A Minibinder Against the HrcA DNA-Binding Domain

We start with a 79-residue minibinder that lays two helices against its target, a Gammaproteobacteria protein containing the winged helix-turn-helix DNA-binding domain of the transcription repressor HrcA.

Here is the binder: SNDPIVYFLKWLLRVKKQMLDAHEALAQKAIAYAKKTKSKERRERAEKLIRQIRENQAELQRRYDMVKELLEAQIKLNQ

And here is the target: MTAATEIQLSDRAETLLQELVRRYISDGEPVGSRTLSRESGLELSAATIRNVMADLEDLGLIRSPHTSSGRVPTQLGYRVFVDTMLKVKPLDAASVDEINSGLASARDPES

Predicted complex (target, then binder):
């Protein structure tokens, strides 16, 4: 049973998580609500940002590494960021099967 | 120290590398298939698949680079 694939985020929460992860990658430092409000280009009030960050923390996607610090992504937060917000298009399964069958199987008729 | 997030990110890098390698192996199979088949329709499907594979490799490479940056940032944060 995996909890990561069952997490549903609002568009606002997804946007904020994405921005927090991007900022953390860029700076390597815990990300504060002031930073997200001031520097991210999000058109959200400071109060809204704090509330969404609290929601993300309650879901286990971000945490505070030290008292009075900003937030960093957790292992689950990175998983959600990678798996749900950055997508790779699925390959056409029939075409993949055709290629594999055509090269490997004696059952593939010559054409 | 032993940081579970660092361990997870290293594991994720290995997974992304394996996906990149699997995509390349499939691309080479599709290229060989396209050269061998006499069917124009089968060749066109293989060529379309090759394009899809290459697009995925570009995105997988970007994800690999991003995970690598996350790993480096996490290691620095632990210092």
């Amino acid at each position: 049973m995996t909890a990561a694939t069952e997490i549903q985020l609002s568009d606002r929460a997804e946007t904020l998580l994405q921005e927090l992860v991007r900022r953390y990658i860029s700076d390597g430092e815990p990300v504060g609500s002031r930073t997200l409000s001031r520097e991210s280009g999000l058109e959200l009030s400071a109060a809204t940002i704090r509330n969404v960050m609290a929601d993300l923390e309650d879901l286990g996607l971000i945490r505070s590494p030290h008292t009075s610090s900003g937030r960093v992504p957790t292992q689950l937060g990175y998983r959600v960021f990678v798996d749900t917000m950055l997508k790779v298009k699925p390959l056409d399964a029939a075409s993949v099967d055709e290629i594999n069958s055509g090269l490997a199987s004696a059952r593939d008729p010559e054409s | 120290s032993n940081d579970p997030i660092v361990y997870f990110l290293k594991w994720l890098l290995r997974v992304k590398k394996q996906m990149l390698d699997a995509h390349e192996a499939l691309a080479q199979k599709a290229i060989a298939y396209a050269k061998k088949t006499k069917s124009k329709e089968r060749r066109e499907r293989a060529e379309k698949l090759i394009r899809q594979i290459r697009e995925n490799q570009a995105e997988l490479q970007r994800r690999y680079d991003m995970v690598k940056e996350l790993l480096e940032a996490q290691i620095k944060l632990n210092q």

Every structure and outcome we discuss is a computed view of the interface, not a laboratory result.

On the binder's first helix, Ile5, Phe8 and Leu12 lie around target Tyr78 and Val82, while Leu26, Lys29, Ala30 and Tyr33 meet the target helix bearing Val96 and Ile99. The second helix pairs Arg42 and Arg45 with target Glu98, then follows a target loop past Leu91 and Val88. Each variant is made from the best design so far, which we call the reference.

We begin with Q52E and N56Y in the second helix. Gln52 grazes target Leu91 and Asp92, and Asn56 rests on target Val88 while hydrogen bonding to the Lys89 backbone. Predicted affinity worsens. The variant cannot be placed confidently on the target, so its contacts are unknown. Losing the backbone bond may matter, but we cannot separate the two changes.

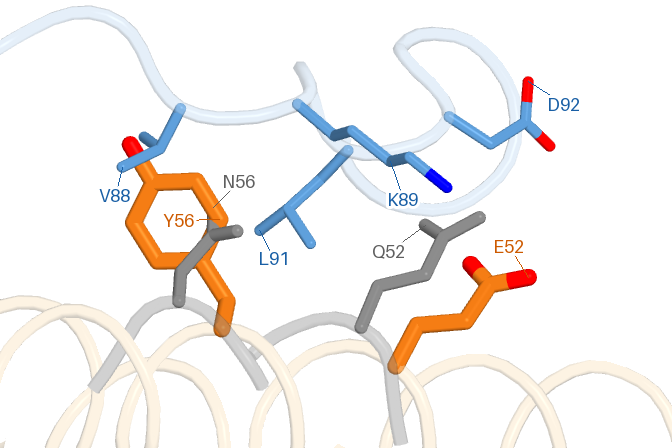
Q52E and N56Y near target Val88, Lys89, Leu91 and Asp92, with old side chains gray, new ones orange and target residues blue. The close-ups each come from a single predicted structure, whose polar contacts are dashed; the description keeps to bonds found in a majority of the models.

Next come W11Y and V15K in the first helix, where neither original residue holds a steady contact. Introducing them increases the modelled affinity. Tyr11 now meets target Val82, Lys15 lies against target Leu86, and binder Leu12 adds target Met85 and Leu86. The pair probably covers this nonpolar patch better, with lysine contributing its hydrocarbon stem. Both changes enter the reference.

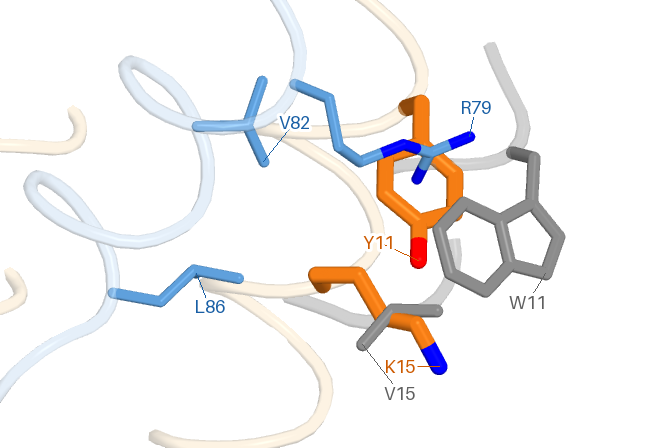
W11Y and V15K with target Arg79, Val82 and Leu86.

Further along that helix, Y33E replaces a tyrosine that hydrogen bonds to target Glu98 and touches Ile99, Gly102 and Pro109. The predicted consequence for complex formation is little difference. Glutamate keeps only the Ile99 contact, but new hydrogen bonds from binder Lys29 and Gln52 may compensate. We keep the tyrosine.

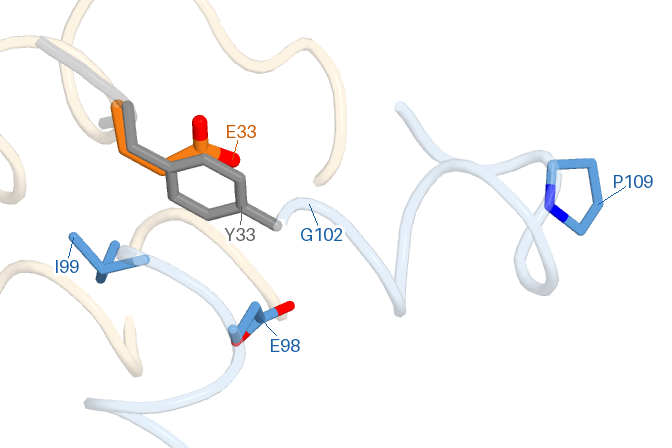
Y33E with target Glu98, Ile99, Gly102 and Pro109.

F8M removes a first-helix ring that rests against target Gln75 and Tyr78. With this change, the binder is expected to bind more strongly. Met8 retains target Tyr78 and reaches Phe81 and Val82, suggesting that a flexible nonpolar chain fits this hydrophobic cluster better than a rigid ring. We carry it forward.

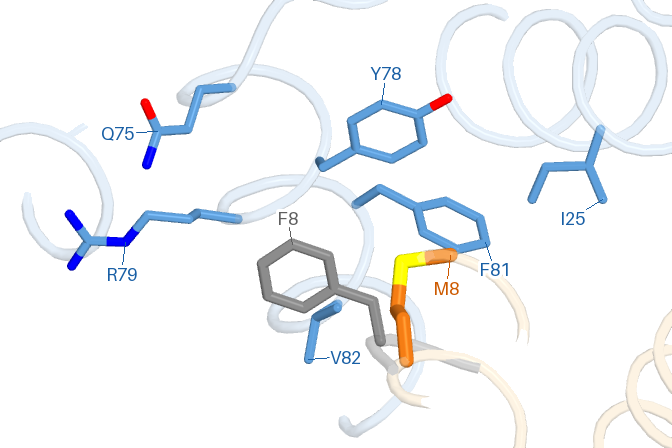
F8M with target Gln75, Tyr78, Phe81 and Val82.

Now take A46K, where a second-helix alanine only brushes target Ile99. This is a large setback for predicted binding. Lys46 forms a salt bridge with target Glu98, yet far away, binder Met8, Tyr11 and Leu12 lose contacts with target Phe81 or Val82. The charge pair may come at the price of how the whole binder sits.

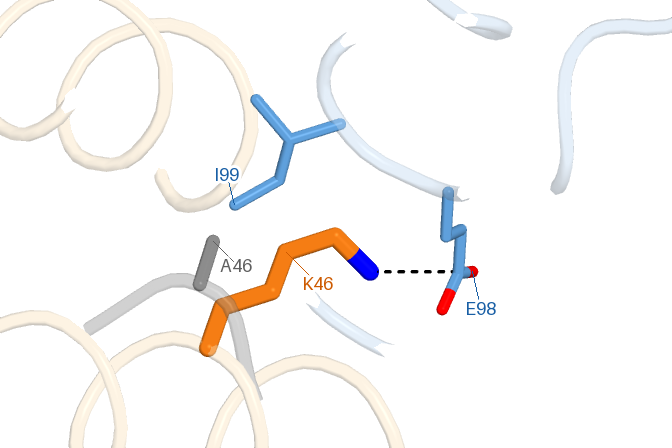
A46K with target Glu98 and Ile99.

A30K changes a first-helix alanine that sits directly against target Ile99. Computed affinity falls sharply. The lysine merely skims target Ser111, and binder Tyr33 loses its hold on target Glu98. A long, charged chain probably cannot fit where a methyl group met a nonpolar surface.

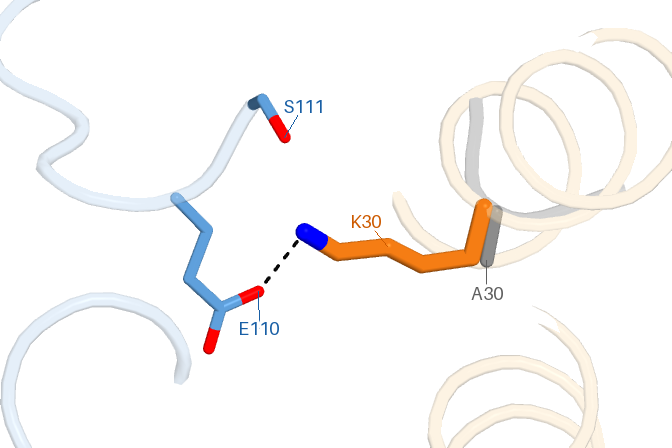
A30K with target Glu110 and Ser111, the old binder overlaid on the new pose.

R42E reverses the charge of a second-helix residue that forms a salt bridge with target Glu98. Introducing it leaves predicted affinity about unchanged. Two negative charges now sit close together, so this bridge seems to contribute little, perhaps because water screens it. The reference keeps arginine.

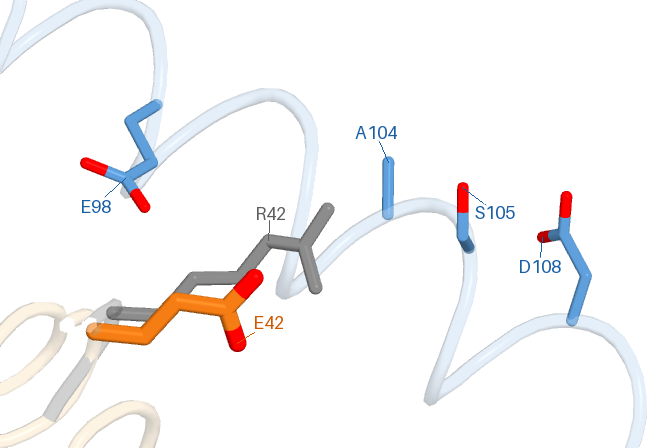
R42E with target Glu98, Ala104, Ser105 and Asp108.

On the same helix, R63N shortens a residue that touches target Met85 and hydrogen bonds to the Thr84 backbone. We see no real difference in modelled complex formation. Asn63 bonds to the backbone of target Val82 and touches Leu86, while the binder shifts, trading contacts in what looks like an even exchange. Arg63 stays.

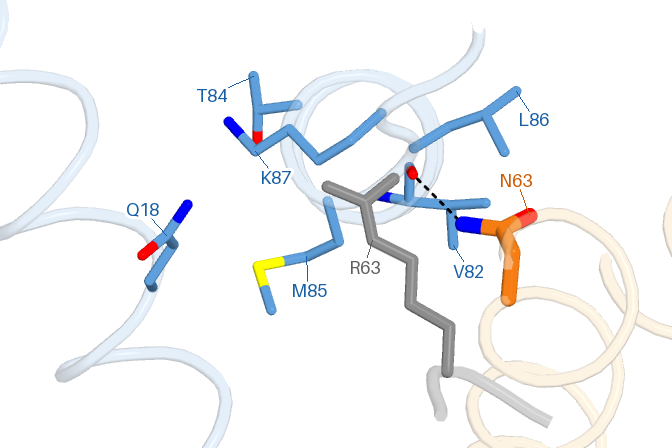
R63N with target Val82, Thr84, Met85 and Leu86.

Back on the first helix, L9M alters a leucine in glancing contact with target Ile25. This variant is expected to bind less strongly. Methionine touches Ile25 just as lightly, and binder Met8 and Leu12 both lose target Phe81. That loss may outweigh the contacts gained along the second helix.

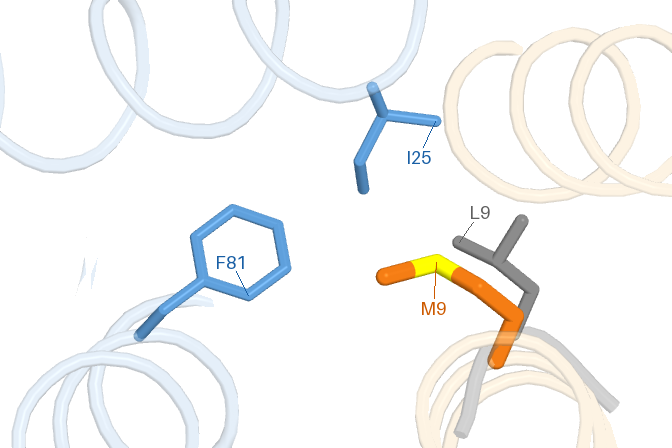
L9M with target Ile25 and Phe81.

M66L changes a second-helix methionine lying against target Arg22 and Met85. It is a setback for computed binding. Leucine keeps Arg22 but loses Met85, plausibly because its shorter, branched chain cannot follow the same path between them.

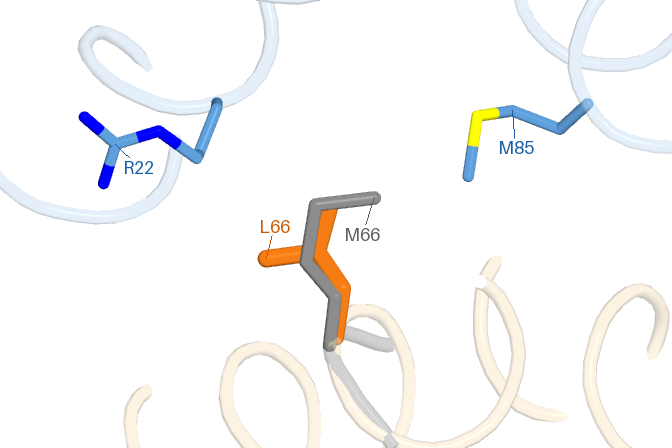
M66L with target Arg22 and Met85.

With A46L we return to the alanine at the edge of target Ile99. Predicted affinity worsens greatly. Leu46 does settle against Ile99, but binder Tyr33 loses that same residue and its hydrogen bond to target Glu98, while binder Lys15 leaves target Leu86. The new contact appears to displace established ones.

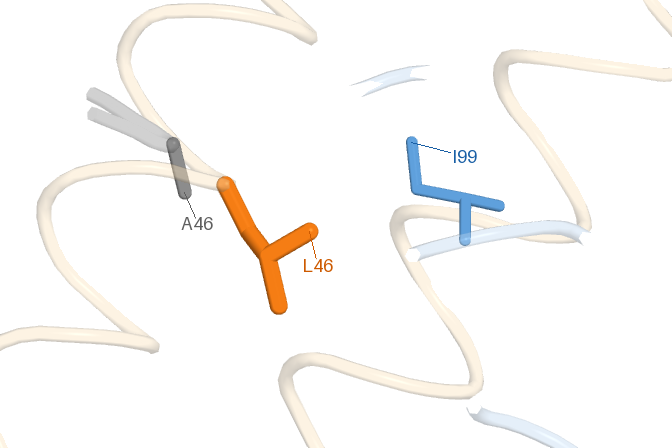
A46L with target Ile99.

K16I replaces a first-helix lysine that leans on target Met85 and hydrogen bonds to its backbone. Introducing it greatly increases predicted affinity. Ile16 only grazes target Met85 and Leu86, so its own contacts hardly explain this. Elsewhere, binder Asn56, Arg63 and Leu70 gain contacts with target Val88, the Lys87 backbone and Ile25, respectively. Perhaps removing a charge beside a nonpolar patch lets the second helix settle. This variant becomes the reference.

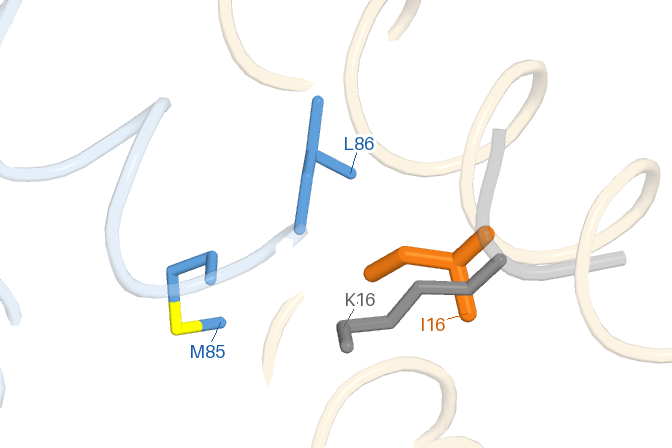
K16I with target Met85 and Leu86.

L49M changes a second-helix leucine nestled among target Leu91, Ser95 and Val96. The computed effect on complex formation is negligible. Methionine trades Leu91 for target Ile99, which binder Ala30 gives up, so packing seems simply to be redistributed. We retain leucine.

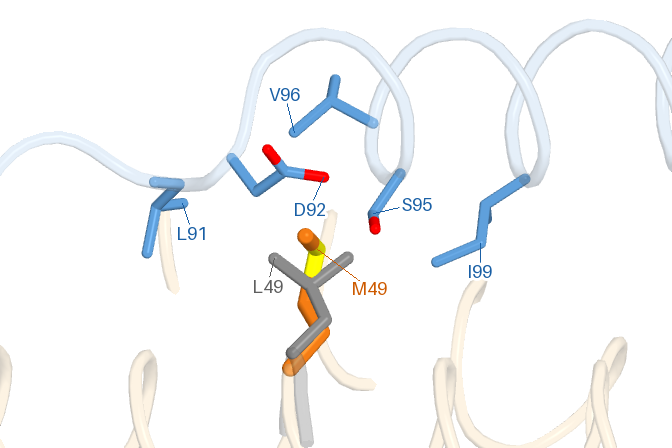
L49M with target Leu91, Ser95, Val96 and Ile99.

Y33W and R45K together alter two partners of target Glu98, one offering a hydrogen bond and the other a salt bridge. The variant is expected to bind about as strongly. Trp33 covers target Ile99, Gly102 and Leu103, while Lys45 scarcely reaches target Ser95 and Glu98. Nonpolar contact may offset the lost polar bonds. Neither change is kept.

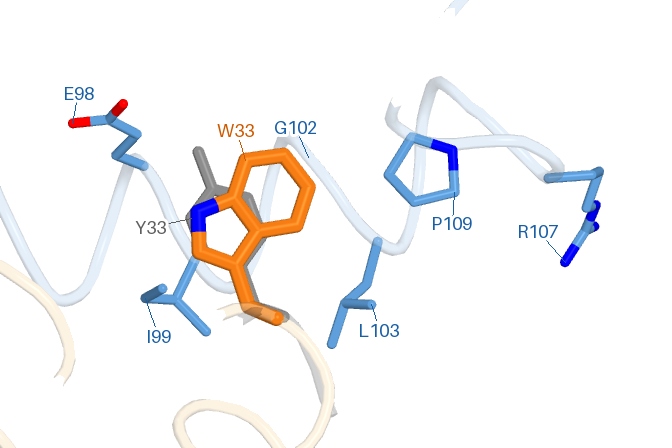
Y33W with target Glu98, Ile99, Gly102 and Leu103.

M66Y puts a ring where methionine spans target Arg22 and Met85. This is a step back for modelled binding. Tyrosine keeps both partners, so the contacts give no clear explanation. Taken with the leucine variant, it suggests that methionine's flexible shape matters here.

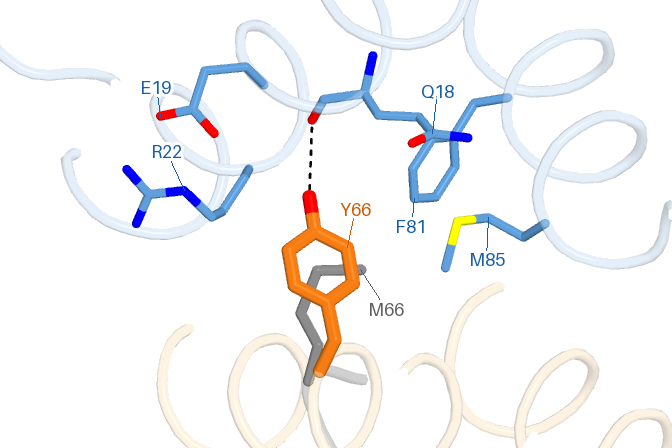
M66Y with target Arg22, Phe81 and Met85.

L9F enlarges a leucine that, in the current reference, rests against target Ile25. Predicted affinity declines. Phenylalanine keeps that contact, but binder Ile5 loses it, and binder Met8 and Leu12 again lose target Phe81. As with methionine, the cost probably falls on the neighbours.

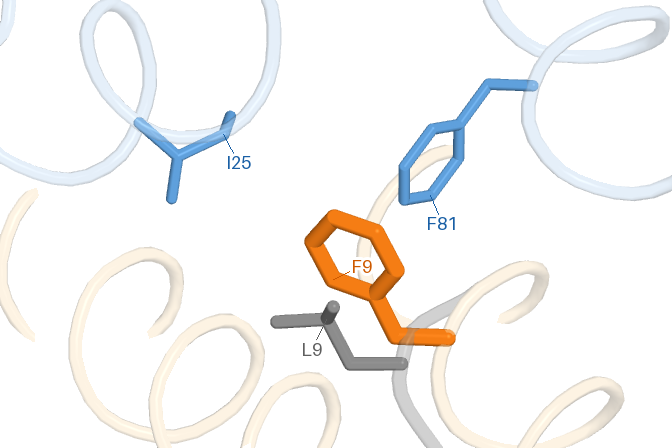
L9F with target Ile25 and Phe81.

L12H and L70Y change one leucine on each helix. Leu12 touches target Phe81, Val82 and Leu86, and Leu70 touches target Arg22 and Ile25. Introducing the pair sharply decreases computed affinity. His12 keeps only Val82 and adds a hydrogen bond to target Asp83. Tyr70 keeps its partners, bonds to Arg22 and reaches Phe81, while binder Met8 loses Phe81 and Val82. Disrupted hydrophobic packing is a likely cause, though we cannot blame either change alone.

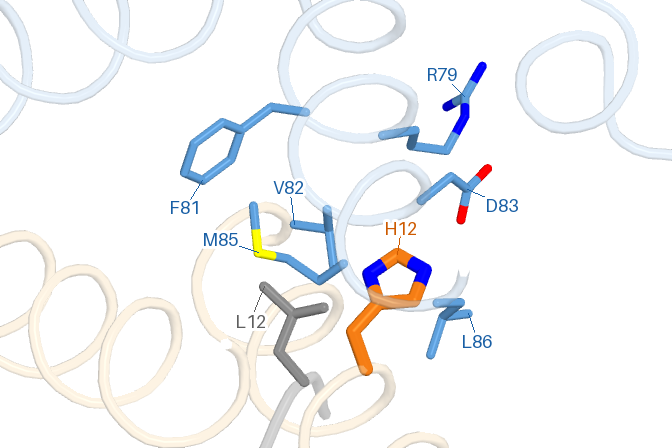
L12H with target Phe81, Val82, Asp83 and Leu86.

A46W brings tryptophan to the position where alanine brushes target Ile99. Predicted complex formation shows little difference. The ring spreads over target Ser95, Glu98, Ile99 and Ala104, while binder Lys29 and Ala30 lose their earlier contacts. Size alone therefore cannot explain this position: the broad ring may repay a disturbance that lysine and leucine could not. Alanine stays.

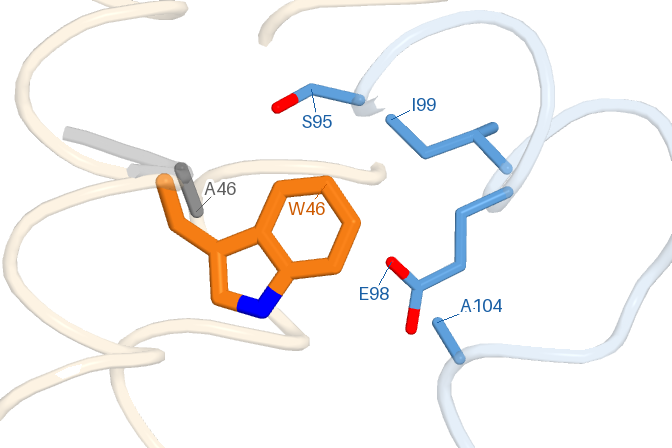
A46W with target Ser95, Glu98, Ile99 and Ala104.

A32M lengthens a first-helix alanine with no consistent target contact. So changed, the binder is expected to hold about as tightly. Met32 reaches target Leu103, but this peripheral contact apparently adds little, and the reference stands.

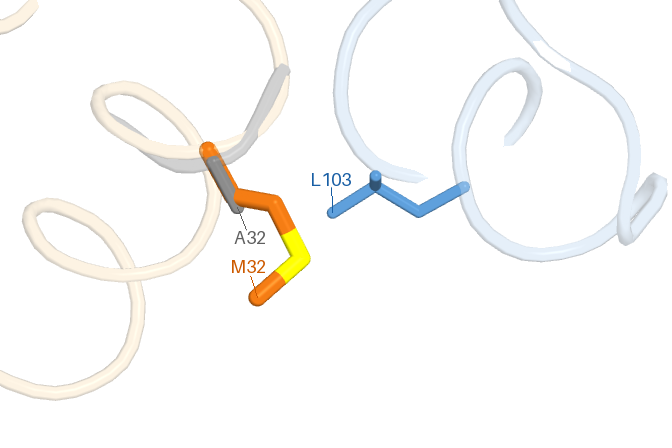
A32M with target Leu103.

The best design overall carries F8M, W11Y, V15K and K16I. Its predicted binding is far better than that of the starting design, and its interface is modelled with confidence.

Here is its sequence: SNDPIVYMLKYLLRKIKQMLDAHEALAQKAIAYAKKTKSKERRERAEKLIRQIRENQAELQRRYDMVKELLEAQIKLNQ

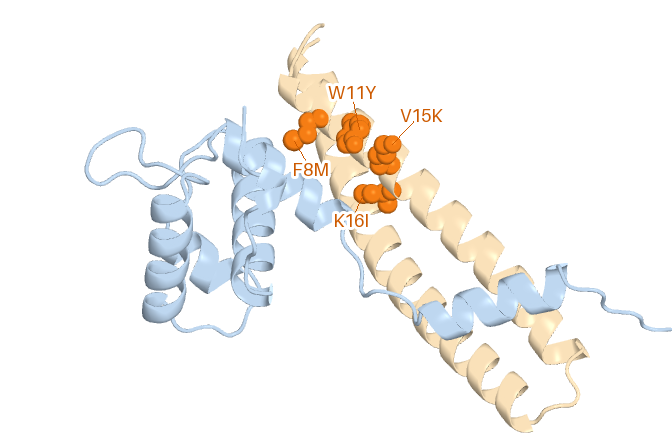
The whole final complex, with the target pale blue, the binder pale orange and side chains that differ from the start as orange spheres.

So what does this target want? Above all, the predictions favor well-fitted nonpolar coverage of its Tyr78, Phe81, Val82, Met85 and Leu86. On the binder, that means flexible Met8, Leu12, the Tyr11 and Lys15 pair, and isoleucine in preference to lysine at position 16. Beside target Arg22 and Ile25, binder Leu9 and Met66 outperform the alternatives tried, with Leu70 completing the patch. Along the target loop, the favored design keeps nonpolar Leu49, Ile53 and Leu60, with Asn56 bonding to the target backbone.

Near target Ile99, the predictions favor alanine at binder positions 30 and 46, although tryptophan is tolerated at 46. They are more relaxed about positions 32, 33, 42, 45, 49 and 63, and individual polar bonds to target Glu98 seem dispensable. What they advise against is lysine at 30, lysine or leucine at 46, and, in general, buying a new salt bridge or hydrogen bond at the expense of the hydrophobic packing already in place.